Designing a minibinder against PilZ

A phenylalanine in a loop of the target was the landmark of this site, surrounded by side chains from two helices of an 81-residue minibinder. The target was the pilus assembly protein PilZ from Alteromonadaceae, possibly a single domain of it. All structures and outcomes described here were computed, and none was measured in an experiment.

Target sequence: MEAIPLEFRSVQDLYKSYMAFLPEGGLFIETSRQYEMEYELELDVLVPNAIDSLKVTGKVCWINPVSASSATPQGIGVVFTEDKQHLKDRIETMLGGLLNSSEPTFTM

Starting binder: NPPPDARFMKLFRMLDPEDKLKFGKEMLKLIRNYTYLMLKIRKEGGMTEETRKEYEQFEKDYEEFMKRFEKVVEKAKRAQQ

In silico complex, binder last:
């Protein structure tokens, strides 16, 4: 299983990547690598100000191919499928009130 | 317009948790369908008659989803007043 390390340097960066409308949670990952829909992978996520990363298993549920006119960069949306370390809860706690913001994210 | 859009998320935040679960799952299905269609169009080097019809069907499905979704949001707004 492929593992992708992700480091979020600010809460705003985390907010922009977080796919909050997904009940299981998810993250948009900016990448030029080619993935297939439903590809299973591991995310190794360092949230802002954390010392240790958290691991989650997910699968590709959305692909944004290269687009010169898109506000959303090239990348993939990954929905969480196995979240043993409770990354979803950690992210949502850290985002707090930003989850109710109307500020756009990468996926919306 | 690709889903989800800013209008969806603004209104989505107004739903109670049970409706968020329902409409979040439905939006995931729409995003998957949209992605598969866009990848097919890209692989074929542009839109064909078949994918034009598929895109039109997707837009109809999205519009019907948004109508159902917005109706629930309006009910939630009235309950908060």

That phenylalanine was target F21. Binder helix 1 lay against it and reached target N100, S101 and M108. Helix 2 ran from the F21 loop across target C61, W62 and I63, which belong to a strand, and past target M37 and E38. Each variant was built on, and compared with, the best design so far, called the reference. All swaps were in the binder.

Variant 1. M to Q at position 9 came with T to I at position 35. M9, in helix 1, had touched target F21 and M108, and T35, in helix 2, had touched target M37, W62 and I63. Predicted affinity decreased, and the pair was dropped. I35 kept the same partners, but Q9 traded its nonpolar contacts for a hydrogen bond to the backbone of target T107. The binder shifted, and its P4 moved from target F21 to W62. Poorer cover of F21 may have been the cost, though neither swap was tested alone.

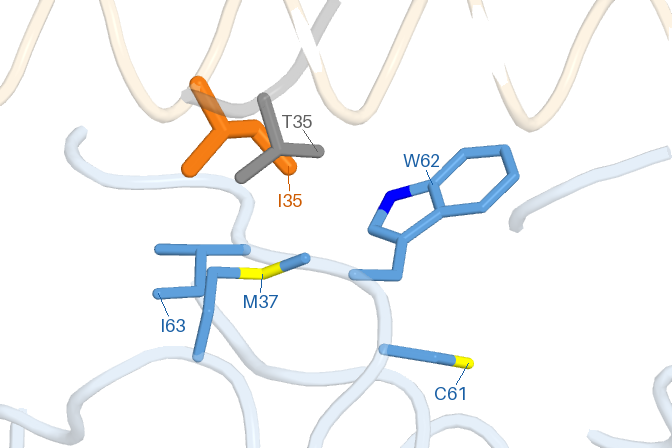
T to I at position 35 beside target M37, C61, W62 and I63, with the old side chain gray, the new one orange and target residues blue. Dashes in these pictures mark polar contacts in a single prediction; only those that persist from model to model count as bonds in the text.

Variant 2. I to M at position 31 replaced a helix 2 residue that rested against target F21 and W62. The swap was predicted to weaken binding and was not kept. M31 reached both aromatic rings, while binder R13 lost a hydrogen bond to the backbone of target L99. Compact, branched isoleucine may have fitted this spot better than flexible methionine.

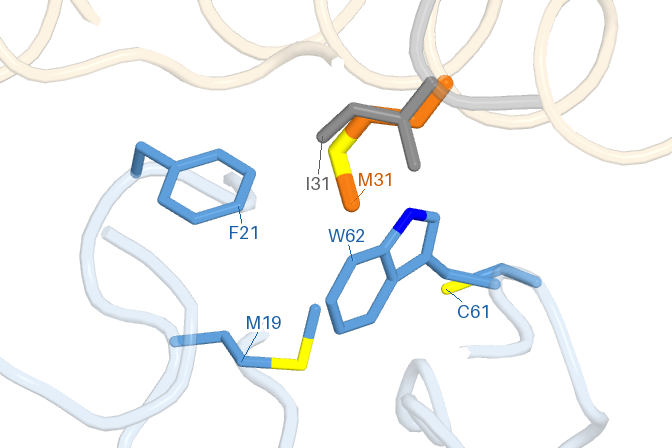
I to M at position 31, with target M19, F21, C61 and W62.

Variant 3. L to H at position 39 altered a helix 2 residue that only grazed target M37 and I63. Computed binding went down sharply, so L39 stayed. The variant could not be placed on the target with confidence. Such light contacts hardly explained the size of the loss, although a polar ring may have been unwelcome beside two nonpolar side chains.

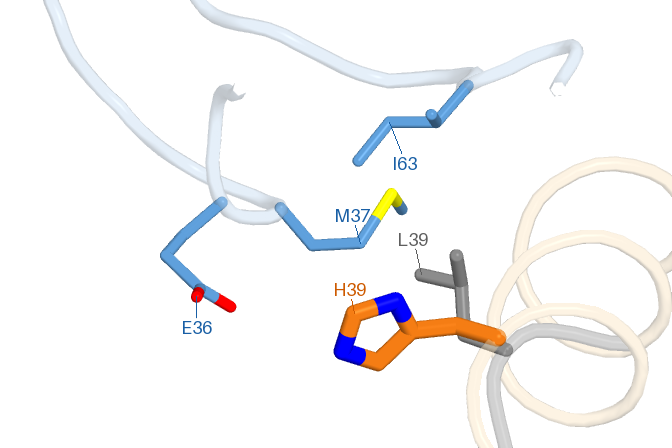
L to H at position 39, with target E36, M37 and I63.

Variant 4. R to N at position 32 was made in helix 2. R32 had lain along target M37 and C61 and formed a salt bridge with E38, close to the like charge of target K59. The swap was predicted to be very damaging and was discarded. No reliable binding arrangement emerged. Short, neutral asparagine presumably could supply neither the long aliphatic stem nor the charge that paired with E38.

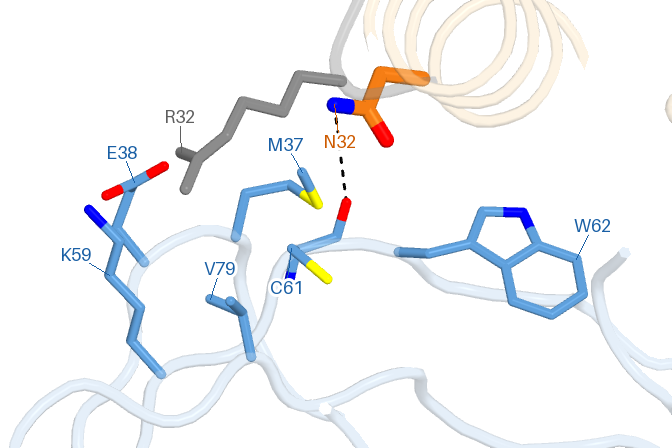
R to N at position 32, with target M37, E38, K59, C61, W62 and V79.

Variant 5. G to L at position 24 accompanied R to V at position 32. G24, in helix 2, had brushed target F21 and P23, while R32 met M37, C61 and E38. The variant was far inferior by the score, and the starting design remained the reference. Its placement was uncertain. Valine could not form the salt bridge, and leucine may have crowded the target loop, but the two effects could not be separated.

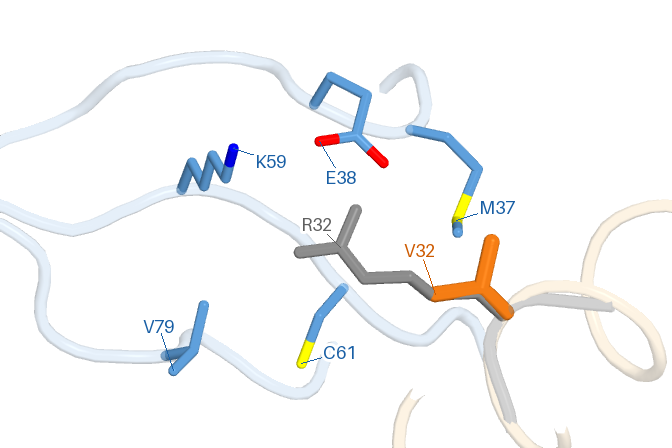
R to V at position 32, with the variant overlaid on the earlier design's pose beside target M37, E38, K59, C61 and V79.

Variant 6. L to E at position 21 changed a helix 2 residue whose partner was target P23. Predicted affinity increased, and this variant became the reference. Binder E21 still touched P23 and gained no new partner, so the contacts did not account for the improvement. A polar side chain may simply have suited this lightly engaged position.

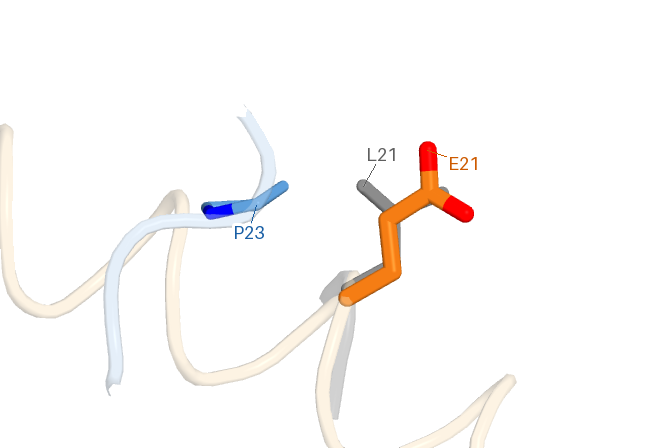
L to E at position 21, with target P23.

Variant 7. M to L at position 9 was paired with R to K at position 32. M9 had contacted target F21 and M108, and R32 had contacted M37, C61 and E38. The pair was predicted to be tolerated, with no clear gain, and was not carried forward. Both new residues kept those partners, including the salt bridge, although binder Y36 lost a hydrogen bond to E38 that it made in the reference. Preserving a nonpolar side chain and a long positive one probably explained the even result.

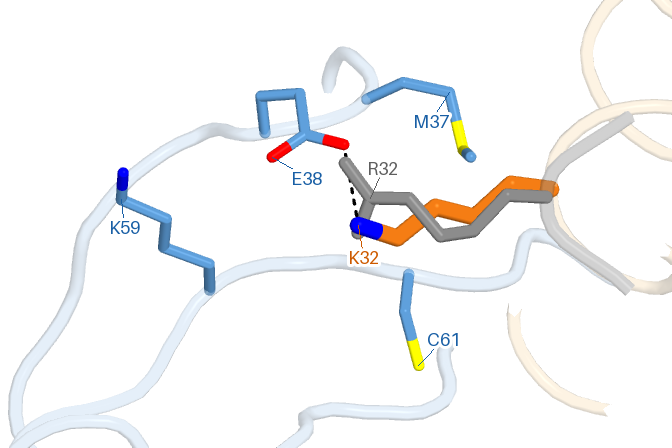
R to K at position 32, with target M37, E38, K59 and C61.

Variant 8. R to K at position 32 was combined with Y to R at position 36, one helical turn away. Both old residues had lain against target M37, with R32 also touching C61. Target E38 had formed a salt bridge with R32 and a hydrogen bond with Y36. The combination was predicted to be advantageous, and both swaps entered the reference. K32 kept the arginine's contacts, while R36 stayed on M37 and made its own salt bridge to E38. Added positive charge around that carboxylate was a plausible cause, though the swap at 36 was never tested alone.

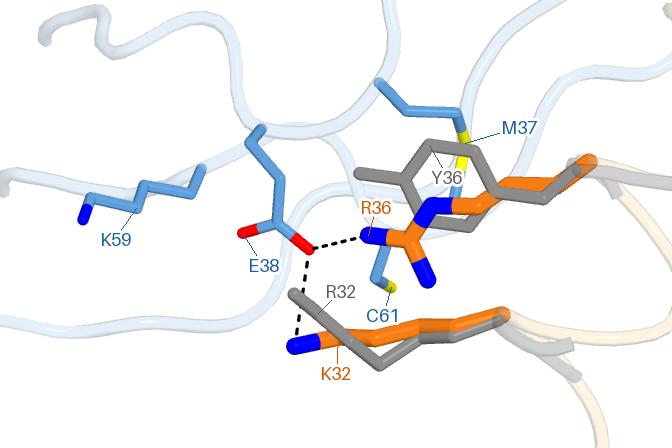
R to K at position 32 and Y to R at position 36, with target M37, E38, K59 and C61.

Variant 9. M to I at position 27 replaced a helix 2 residue that leaned on target F21. Computed binding went down, and M27 was retained. I27 still touched F21 and binder P4 picked up target M108, but binder K25 lost the contact it had been making with target P23. Branching near the backbone may have changed how the helix sat against the loop.

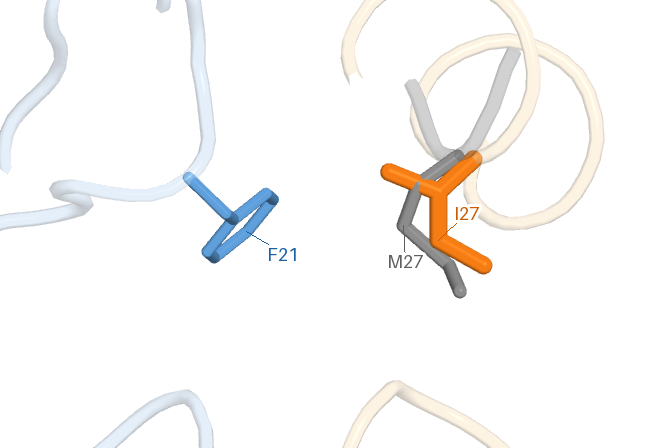
M to I at position 27, with target F21.

Variant 10. F to A at position 23 involved a helix 2 residue with no consistent target contact. The variant was superior by the score and took over as the reference. A23 had no regular partner on the target either, leaving the gain unexplained by contacts. Alanine favors helices, so an effect on the binder's own fold was one possibility.

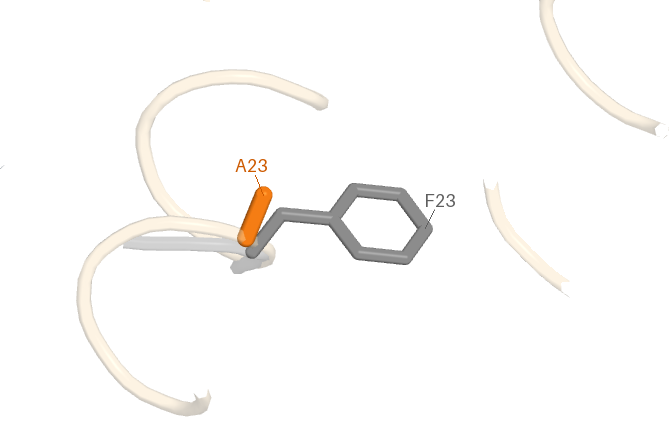
F to A at position 23, with no target residue near enough to be drawn.

Variant 11. K to M at position 25 came with I to F at position 31, both in helix 2. K25 had touched target P23, and I31 had touched F21 and W62. Predicted affinity decreased steeply, and neither swap was adopted. The complex had no dependable arrangement. A bulky ring may not have fitted beside the target's aromatics, in keeping with variant 2, but the swap at 25 could also have contributed.

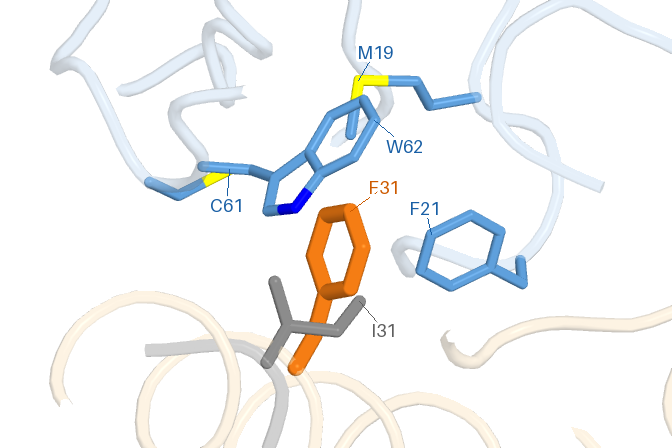
I to F at position 31, with target M19, F21, C61 and W62.

Variant 12. R to K at position 13 changed a helix 1 residue that, in this reference, rested on target N100. Computed binding was essentially unchanged, so R13 stayed. K13 kept that contact and added a hydrogen bond to the backbone of target S101. Either long, positive side chain seemed to serve here.

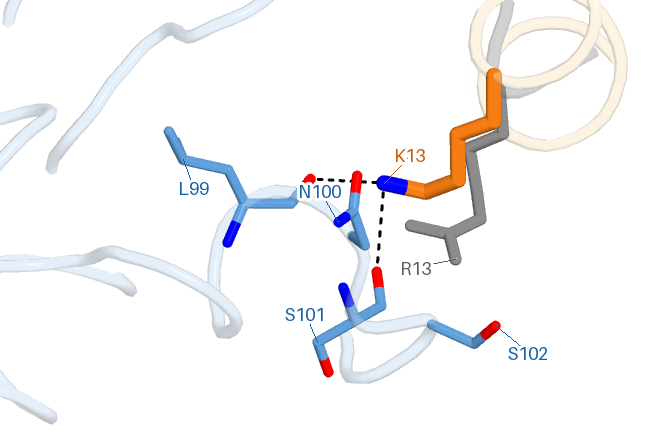
R to K at position 13, with target L99, N100, S101 and S102.

Variant 13. L to M at position 28 replaced a helix 2 residue seated against target L22 and C61. The swap was predicted to weaken binding greatly and was set aside. M28 kept L22 but reached target V79 in place of C61. Since both side chains are nonpolar and similar in size, the loss suggested a need for leucine's particular shape.

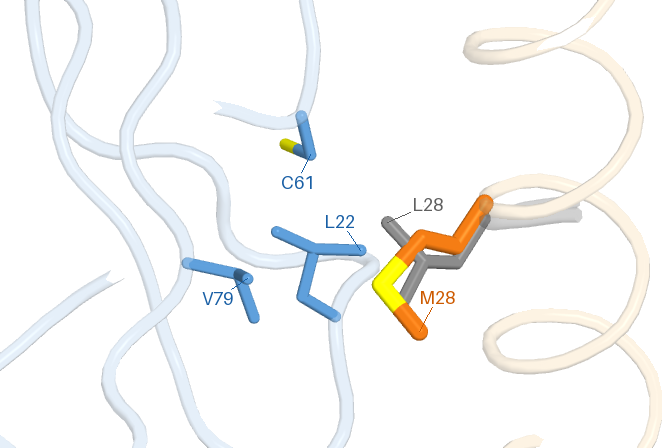
L to M at position 28, with target L22, C61 and V79.

Variant 14. I to M at position 31 was joined by T to S at position 35. I31 had met target F21 and W62, and T35 had met M37, W62 and I63. The variant was inferior by the score, and the reference stood. M31 kept its partners, while S35 exchanged nonpolar contact with I63 for a hydrogen bond to its backbone. Binder P3 also gained a backbone hydrogen bond to target W62. Methionine at 31 had already been unfavorable alone, so the serine's effect remained unclear.

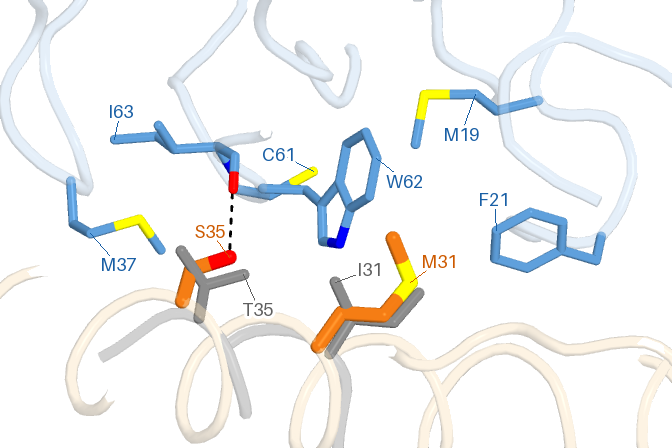
T to S at position 35 and I to M at position 31, with target M19, F21, M37, C61, W62 and I63.

Variant 15. F to Y at position 8 added a hydroxyl to a helix 1 ring that lay against target F21. This was predicted to be damaging and was not kept. Y8 still touched F21, but binder M27 lost hold of that residue and binder K25 lost target P23. Making room for the hydroxyl may have disturbed the neighboring side chains.

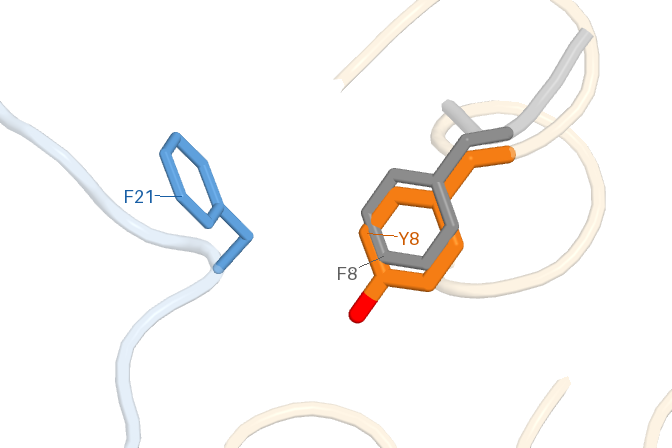
F to Y at position 8, with target F21.

Variant 16. E to R at position 21 reversed the charge of a binder residue touching target P23. Predicted affinity stayed about level, and the glutamate was retained. R21 kept the contact with P23, although binder K25 lost its own. The sign of the charge apparently mattered little, so the gain in variant 6 was unlikely to have come from a specific charge pair.

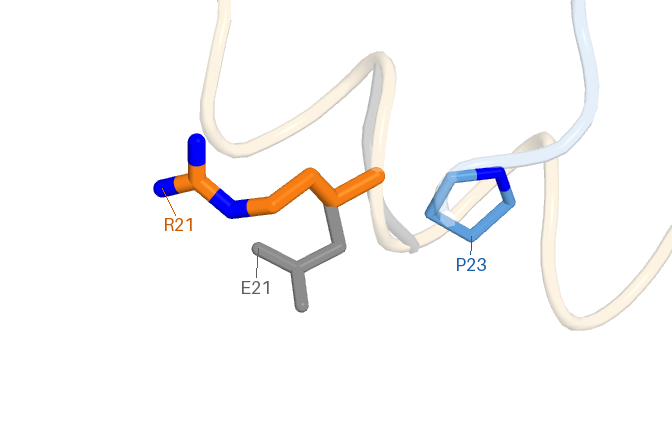
E to R at position 21, with target P23.

Variant 17. F to Y at position 8 was combined with F to L at position 12. Both helix 1 rings had pressed on target F21. Computed binding went down, and both phenylalanines stayed. L12 still met F21, but Y8 only skimmed it and binder M27 lost it. Binder E21 and K25 came away from target P23, while binder P4 gained W62. The grip on the loop seemed looser, but tyrosine alone had already been unfavorable, so the leucine's share was unknown.

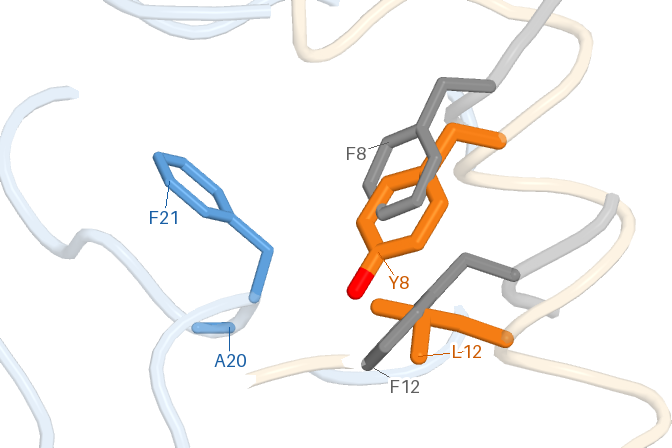
F to L at position 12 and F to Y at position 8, with target A20 and F21.

Variant 18. F to L at position 8 removed a helix 1 ring that contacted target F21. Predicted affinity decreased greatly, and the swap was rejected. L8 no longer reached F21 and made only glancing contact with target M108. Together with the tyrosine results, this suggested that the position needed an aromatic ring without a polar tip.

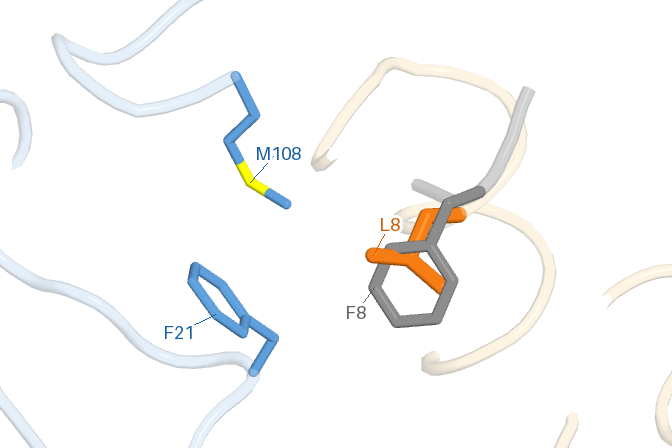
F to L at position 8, with target F21 and M108.

The best design overall was variant 10. It carried L to E at position 21, F to A at position 23, R to K at position 32 and Y to R at position 36. It was far superior to the start by the score, and its interface was predicted with confidence.

Final binder: NPPPDARFMKLFRMLDPEDKEKAGKEMLKLIKNYTRLMLKIRKEGGMTEETRKEYEQFEKDYEEFMKRFEKVVEKAKRAQQ

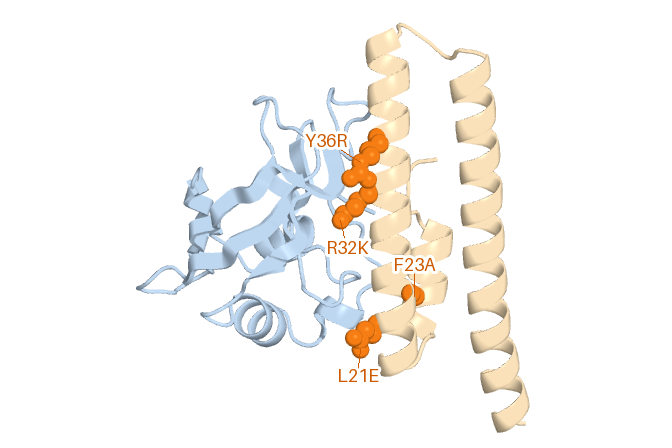
The whole final complex, with the target pale blue, the binder pale orange and the side chains that differ from the start as orange spheres.

Against this target, the predictions favored a closely fitted nonpolar surround for F21, supplied by binder P4, F8, M9, F12, M27 and I31, with L28 on neighboring target L22 and C61. Shape appeared to matter as much as hydrophobicity. Phenylalanine was preferred to tyrosine or leucine at 8, methionine to isoleucine at 27, leucine to methionine at 28, and isoleucine to methionine at 31.

The predictions also favored long, positive side chains at binder positions 32 and 36, lying over target M37 and pairing with E38. Binder T35 and L39 covered target I63, with T35 also meeting M37 and W62. Elsewhere, position 13 accepted arginine or lysine, position 21 accepted either charge, and position 23 did better with alanine than with phenylalanine. The computed results argued against short, neutral residues at 32, histidine at 39, and giving up nonpolar contact for a backbone hydrogen bond, although that trade was seen only in double swaps.